Client: My target is adenosylmethionine decarboxylase from Rhizobium, possibly just one domain of it. What kind of site does my 75-residue minibinder face?

Target sequence: MDMWDAENTGNAEAIEAAVAQAVHDCRATMLESSYRKYSEDGGVTGFAILAESHICVNTWHEERMVAIDVFFCGSLDPYASITALRDVFRPSRIDISEHKRLLGTRITHPNIVEAL

Starting binder: PSADDIRRARALAESAAKRMESIYKNVDDPGEAGRLFSEAFNELMAGIAEQGLETRVVMEFLVEALKQRGVIKQN

Computed backbone of the complex, before any changes:
């Protein structure tokens, strides 16, 4: 999931809250998360550890770009996460890449950055 | 779960936590750090499946290990 012209790209607290809401909207169980802001003008990078999956987030604050890797196993619907994430980042353009499997399993591309 | 299953889950989680700690402390580019975290999680998930471990058990050990290493904390 990639976003352009995004807001809040340097706001680690807002990003953490949005990811927590996205996890709740997907009915997943969050165990913990960690977010780091790299500098005043830098982006935020972080992850959420879920009971059976994970989310990785990075932002580029000056470029106003976001990349989010959402991985769910089983029956959970990762698309339920989009509303909370869109509400905080308010992008002008969002690109969603996914790899569909019968079991809902998603495998990261070897060249990867798009894992949705 | 056998004592061997618990030991393997803890060992796998500790290996992943050490890798994530290195990324957290040493990588200063947020895009590269994000990519490396994603790879670390993908390899952990593959190891869980390969060893037939329970994902929740391994993830709970991972959280504990990351807290001890200072990667997960309250601000």
């Amino acid at each position: 999931m990639d976003m352009w012209d995004a807001e809040n790209t340097g706001n680690a607290e807002a990003i953490e809250a949005a990811v927590a809401q996205a996890v709740h909207d997907c009915r997943a169980t969050m165990l913990e998360s960690s977010y780091r802001k790299y500098s005043e003008d830098g982006g935020v990078t972080g992850f959420a550890i879920l009971a059976e999956s994970h989310i990785c987030v990075n932002t580029w604050h000056e470029e106003r770009m976001v990349a989010i890797d959402v991985f769910f196993c089983g029956s959970l619907d990762p698309y339920a996460s989009i509303t909370a994430l869109r509400d905080v980042f308010r992008p002008s353009r969002i690109d969603i890449s996914e790899h569909k499997r019968l079991l809902g399993t998603r495998i990261t591309h070897p060249n990867i950055v798009e894992a949705l | 779960p056998s004592a061997d299953d618990i030991r393997r889950a803890r060992a796998l989680a500790e290996s992943a936590a050490k890798r994530m700690e290195s990324i957290y402390k040493n990588v200063d580019d947020p895009g590269e750090a994000g990519r490396l975290f994603s790879e670390a999680f993908n390899e952990l998930m593959a190891g869980i499946a390969e060893q037939g471990l329970e994902t929740r058990v391994v993830m709970e050990f991972l959280v504990e290990a990351l807290k001890q290493r200072g990667v997960i904390k309250q601000n």

Consultant: The site is mostly beta strands with adjoining loops. The target's F47 and I49 form a hydrophobic patch, with polar residues such as E32, R36, N58 and D69 around it. Nothing here comes from an assay: the structures and all effects on binding are computed predictions.

Client: The first round tries V71A+I72N. Is my colleague right that it binds more poorly than the starting design?

Consultant: Yes, predicted binding is far weaker. In the starting binder, V71 makes a backbone hydrogen bond to target S34 and rests on F47, while binder I72 lies against target E32 and F47. The variant cannot be placed reliably. Shrinking one side chain and making the other polar may uncover the hydrophobic patch. The starting design remains the incumbent, our best so far.

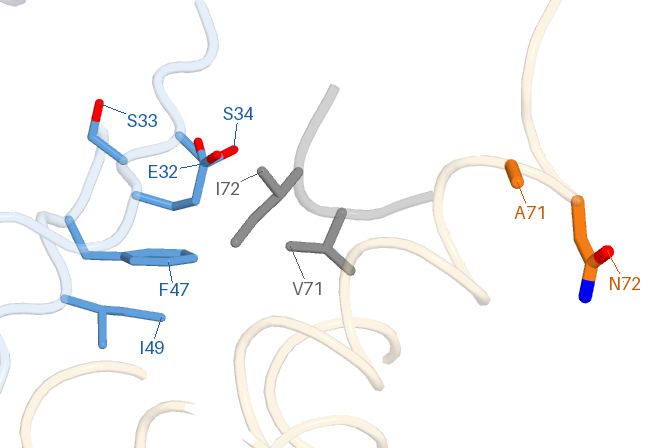
V71A+I72N laid onto the earlier pose near target E32, S34 and F47, with old side chains gray, new ones orange and target residues blue. Here and below, any dashes link polar atoms that lie close in one sampled model; the text goes by what most predictions agree on, which may be fewer bonds.

Client: Is D28N likely to harm binding?

Consultant: No, it is predicted to be neutral. Binder loop residue D28 forms a salt bridge with target R36, whereas uncharged asparagine only grazes R36 and Y38. That bridge seems to contribute little. The incumbent stays.

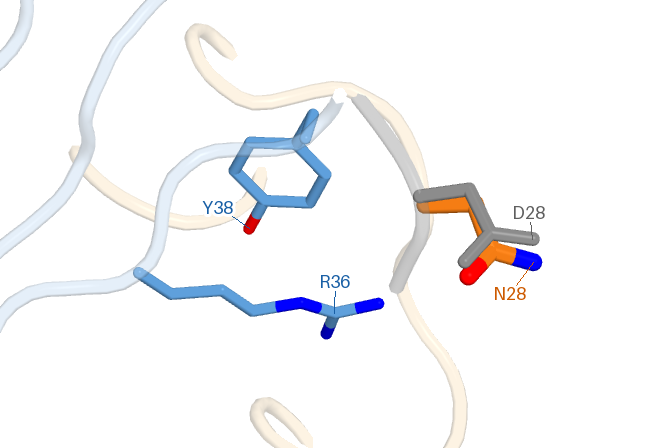
D28N beside target R36 and Y38.

Client: Would you keep R56K or drop it?

Consultant: Either way; modelled binding hardly shifts. At this position in the binder's third helix, both arginine and lysine lean on target A51, so either long, positive side chain appears adequate. R56 is retained.

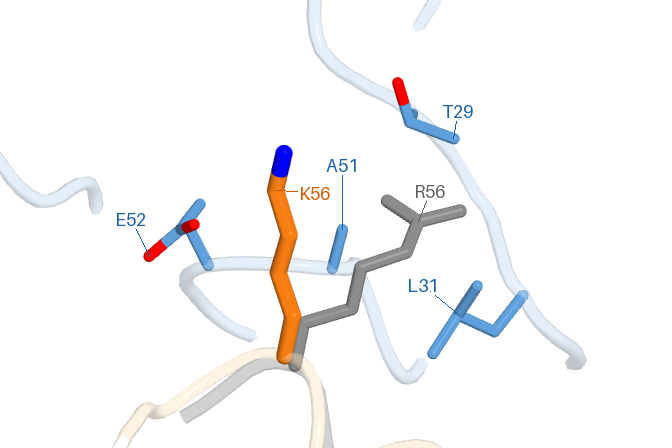
R56K with target T29, L31, A51 and E52.

Client: Would swapping the incumbent for I72V improve our hit?

Consultant: No, the prediction is a lateral change. Valine is one carbon shorter but still reaches target E32 and F47, apparently doing the same job in this binder loop. The substitution is not carried forward.

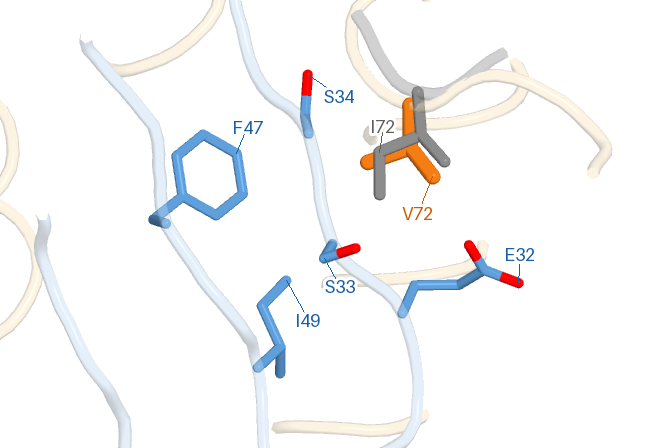
I72V near target E32 and F47.

Client: My colleague thinks S38R binds more poorly than the incumbent. Is that true?

Consultant: No, it is predicted to bind far more strongly. S38, in the binder's second helix, has a hydrogen bond to target D69. Arginine forms a salt bridge with that aspartate, lies against it and target C56, and hydrogen bonds to target N58 and the A67 backbone. Its length and positive, hydrogen-donating tip seem well matched to this acidic, polar area.

Elsewhere, binder V27 gains a backbone hydrogen bond to target R36, and binder P30 and A33 settle against target G43 and T45, respectively. S38R becomes the incumbent.

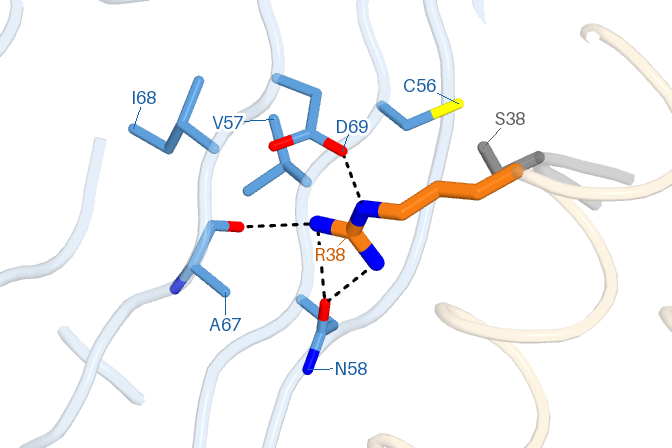
S38R among target C56, N58, A67 and D69.

Client: Is adding F37Y+M45D likely to be harmful?

Consultant: No, it is predicted to be beneficial. Both positions are in the binder's second helix. Tyrosine preserves the phenylalanine's packing against target T45 and F47. Binder M45 only skims target E52 and H54, and aspartate only skims H54. These contacts don't explain the gain, and neither substitution can be credited alone. Both join S38R in the incumbent.

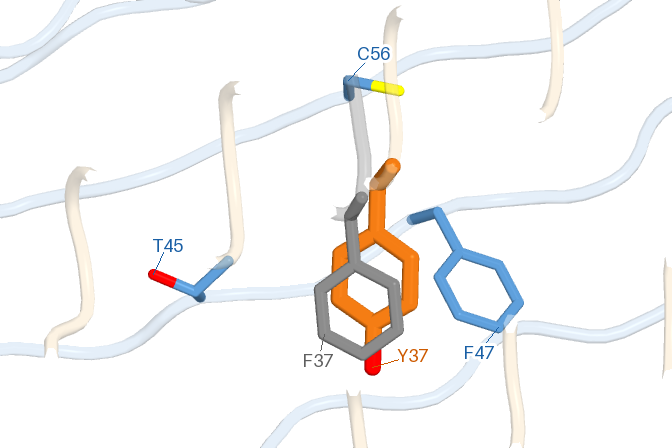
F37Y against target T45, F47 and C56.

Client: Would you keep F41I+I72V or drop it?

Consultant: Drop it; predicted binding suffers badly. From the second helix, binder F41 spans target F47, I49, H54 and C56, while isoleucine holds only H54. Binder V72 keeps the contact with target E32 and adds F47. Since I72V alone is neutral in the starting design, the missing aromatic ring is the likelier cause.

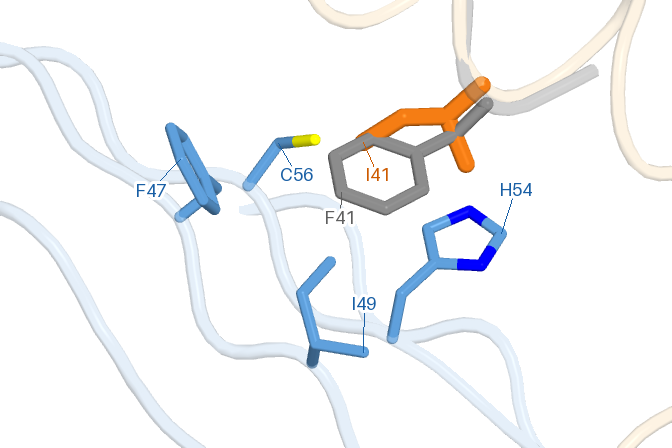
F41I facing target F47, I49, H54 and C56.

Client: Would moving to R38A improve our hit?

Consultant: No, it is a predicted setback. Alanine scarcely reaches target C56 and D69, giving up the salt bridge and the hydrogen bonds to N58 and A67. The contacts that binder V27, P30 and A33 gain with arginine disappear too, which suggests that R38 helps seat this whole stretch. It stays.

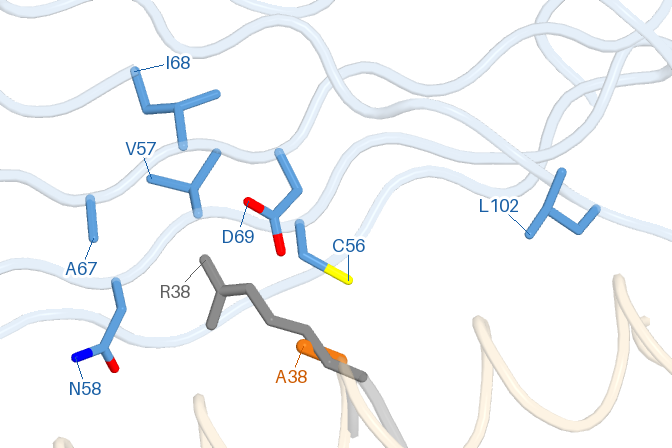
R38A near target C56, N58, A67 and D69.

Client: My colleague expects N42H+V71I to weaken binding. Do you agree?

Consultant: Yes, the prediction sides with your colleague. Binder position 42 stays marginal, brushing target F71 as asparagine and R106 as histidine. Binder V71, once isoleucine, loses its backbone hydrogen bond to target S34 and its contact with F47. The bulkier residue may unseat the loop, though this round doesn't separate the substitutions. Neither is kept.

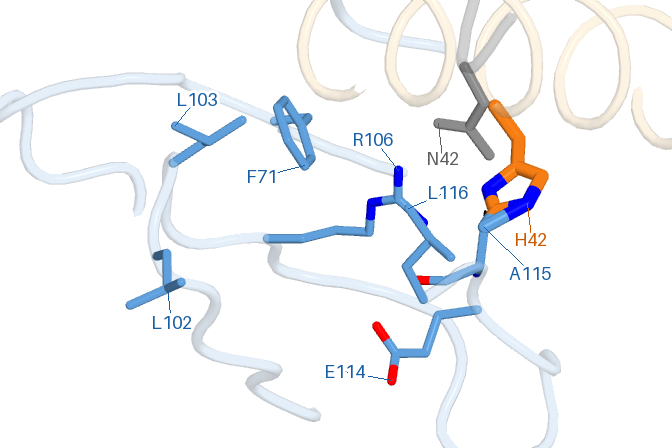
N42H with target F71 and R106.

Client: Is D29K+A33M likely to hurt?

Consultant: Yes, it is expected to weaken binding. Binder loop position 29 hardly meets target Y38 with either charge. In the second helix, methionine keeps alanine's contact with target T45 and adds R36, but binder R38 loses its hydrogen bonds to target N58 and A67. Extra bulk may nudge the helix out of place. The incumbent stands.

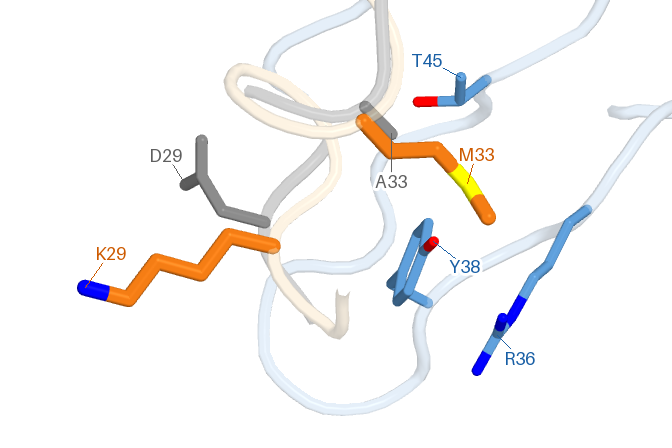
D29K+A33M beside target R36, Y38 and T45.

Client: Keep or drop L62F?

Consultant: Drop it; computed binding suffers. Leucine and phenylalanine both meet target I49 from the binder's third helix. Binder M20 and I72 gain contact with target F47, but binder V27, P30 and A33 lose their holds on target R36, G43 and T45. Making room for the ring may shift the binder at the expense of that stretch.

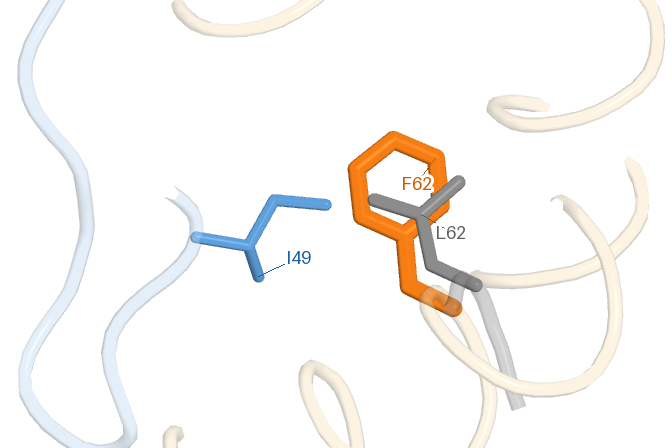
L62F against target I49.

Client: Would replacing the incumbent with P30Q+N42Y be an improvement?

Consultant: No, modelled binding falls. At the start of the second helix, glutamine preserves binder P30's contacts with target Y38, G43 and T45, adding hydrogen bonds to T45 and the T59 backbone. Binder Y42 gains a backbone hydrogen bond to target R101. However, binder A33 comes away from target T45, and binder V71 from target F47. New hydrogen bonds must compete with water and may not repay that lost packing.

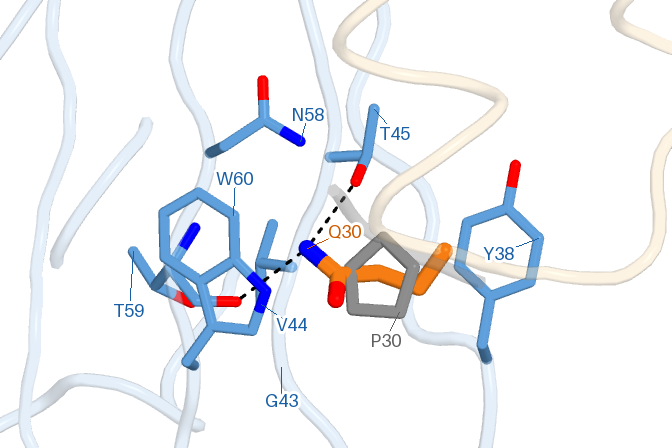
P30Q among target Y38, G43, T45 and T59.

Client: Is K25P+M59Q a poorer binder, as my colleague suspects?

Consultant: Yes, according to the prediction. Binder M59, in the third helix, rests on target I49 and S53. Glutamine touches I49 and L50 and hydrogen bonds to the L50 and S53 backbones. Binder position 25 only grazes target R36 either way. The contacts offer no clear explanation, but proline may strain the first helix, or a polar amide may suit the hydrophobic patch less well. Both are left behind.

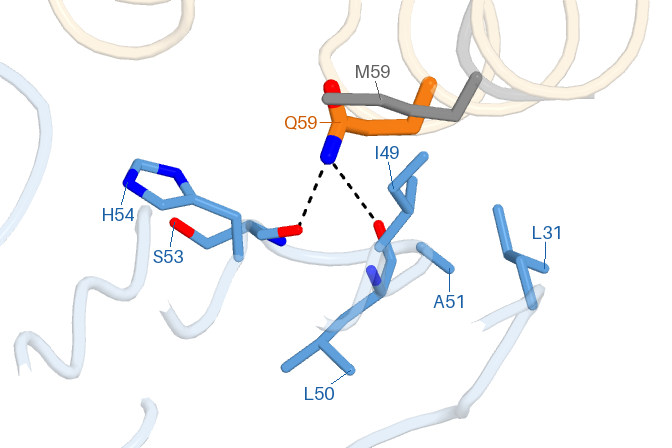
M59Q near target I49, L50 and S53.

Client: Is Y37H+F41Q likely to harm binding?

Consultant: Yes, the predicted harm is large. Binder Y37 covers target T45 and F47, and binder F41 covers target F47, I49, H54 and C56. With smaller, more polar replacements, no trustworthy arrangement of the complex emerges. The two rings plausibly form the hydrophobic core of the interface, and the incumbent keeps them.

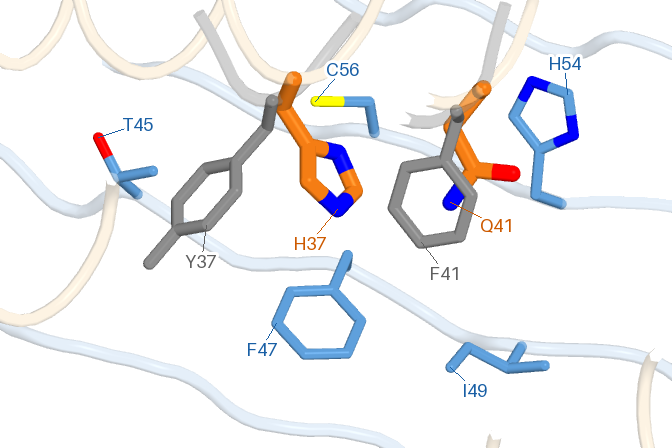
Y37H+F41Q with target T45, F47, I49, H54 and C56.

Client: Would you keep A33T+E60Y?

Consultant: No, drop it; binding is expected to suffer. Threonine retains alanine's contact with target T45 and adds packing and a hydrogen bond to target Y38, while binder P30 loses target G43. Binder position 60, in the third helix, remains barely within reach of target L31. As with methionine, a larger residue at binder position 33 may disturb its neighbors, but neither round isolates that effect.

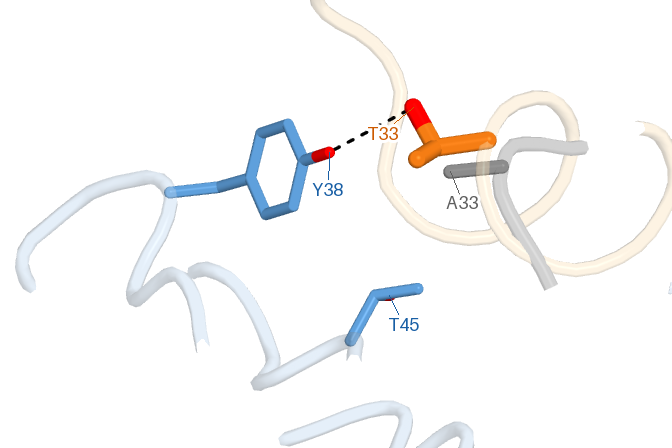
A33T beside target Y38 and T45.

Client: Would switching to F41M+E60R improve our hit?

Consultant: No, it is a computed setback. Of the target residues under binder F41, methionine keeps only H54, while binder R60 stays as peripheral to target L31 as the glutamate it replaces. A flexible hydrophobic chain seems a poor stand-in for a broad, flat ring, although the charge reversal could also matter.

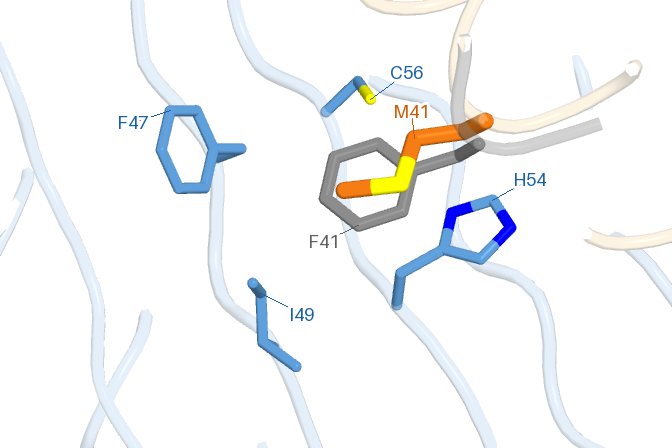
F41M facing target F47, I49, H54 and C56.

Client: My colleague believes G34V binds less well than the incumbent. What is your opinion?

Consultant: The prediction agrees with your colleague. Binder G34, in the second helix, sits just short of target T45 and N58. Valine presses against both, but binder R38 loses its hydrogen bonds to target N58 and A67, and binder P30 loses target G43. Having no side chain probably lets the helix lie close to the strands. Glycine stays.

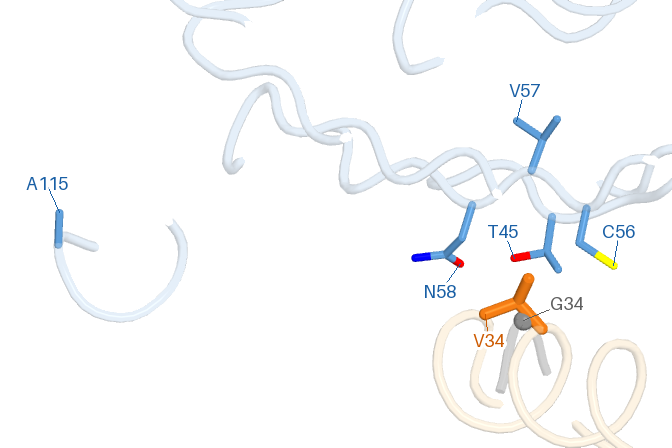
G34V near target T45 and N58.

Client: Is F41V by itself likely to be harmful?

Consultant: Yes, predicted binding weakens. Valine touches target H54 but gives up F47, I49 and C56. New contacts from binder M20 and D45, to target F47 and H54 respectively, do not make up for it. This round isolates position 41 and supports the inference that isoleucine and methionine also lack the ring's coverage. F41 is retained.

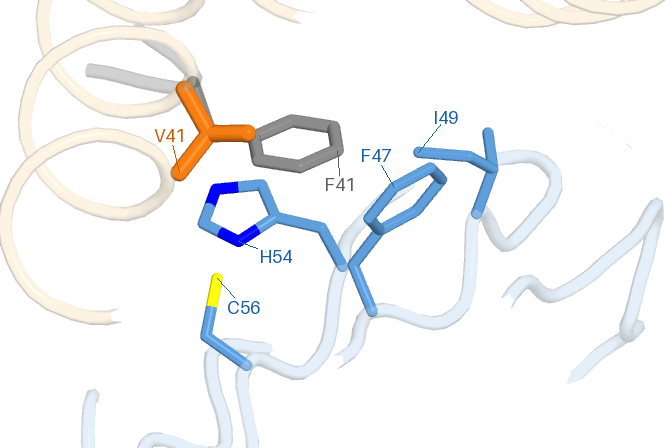
F41V with target F47, I49, H54 and C56.

Client: Would you keep V27Y or drop it?

Consultant: Drop it; modelled binding declines. This binder loop position makes a backbone hydrogen bond to target R36 with either side chain, so the contacts leave the loss unexplained.

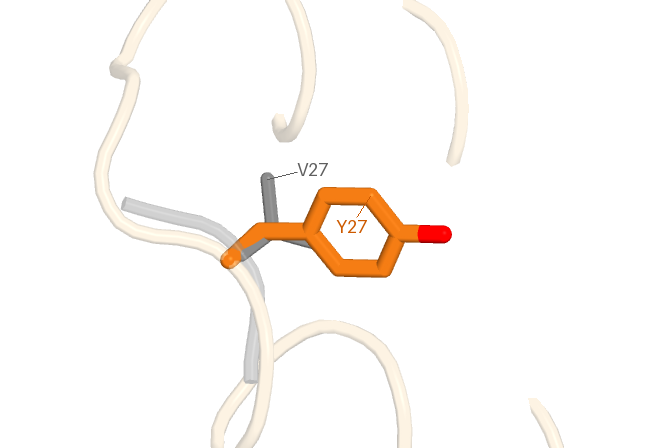
V27Y, with no target residue near enough to be drawn.

Client: Which design comes out best overall?

Consultant: The one carrying F37Y+S38R+M45D. It is predicted to bind far better than the start, and its interface is modelled with confidence.

Final binder: PSADDIRRARALAESAAKRMESIYKNVDDPGEAGRLYREAFNELDAGIAEQGLETRVVMEFLVEALKQRGVIKQN

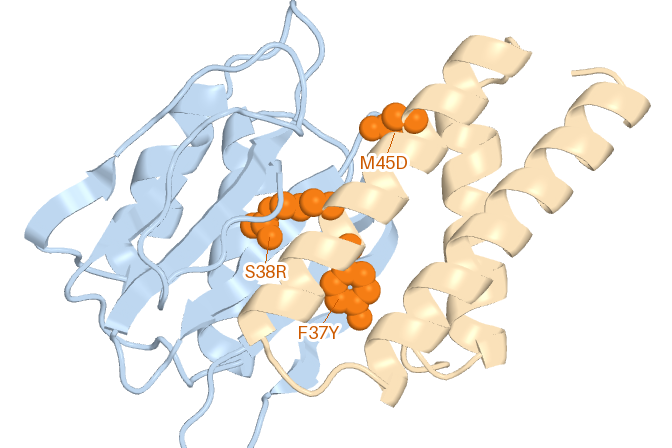
The whole final complex, with the target pale blue, the binder pale orange and the F37Y+S38R+M45D side chains as orange spheres.

Client: So what does this target want from a binder?

Consultant: The predictions favor two anchors on the binder's second helix: arginine at 38, reaching target D69, N58 and the A67 backbone, and phenylalanine at 41, spread across target F47, I49, H54 and C56. They also favor binder Y37, over target T45 and F47, together with binder D45, though only the pair has support.

Around those anchors, they favor keeping glycine at binder position 34 and probably alanine at 33. The target's hydrophobic patch appears to suit binder L62 and, less certainly, M59 and V71. There is some latitude, at least in the starting binder, for asparagine at 28, lysine at 56 or valine at 72.

The predictions argue against trimming binder R38, replacing the F41 ring with an aliphatic side chain, making the residues over target F47 and I49 much more polar, or adding bulk at binder positions 27, 34 and 62. An extra local contact often comes with weaker predicted binding when established contacts are lost elsewhere.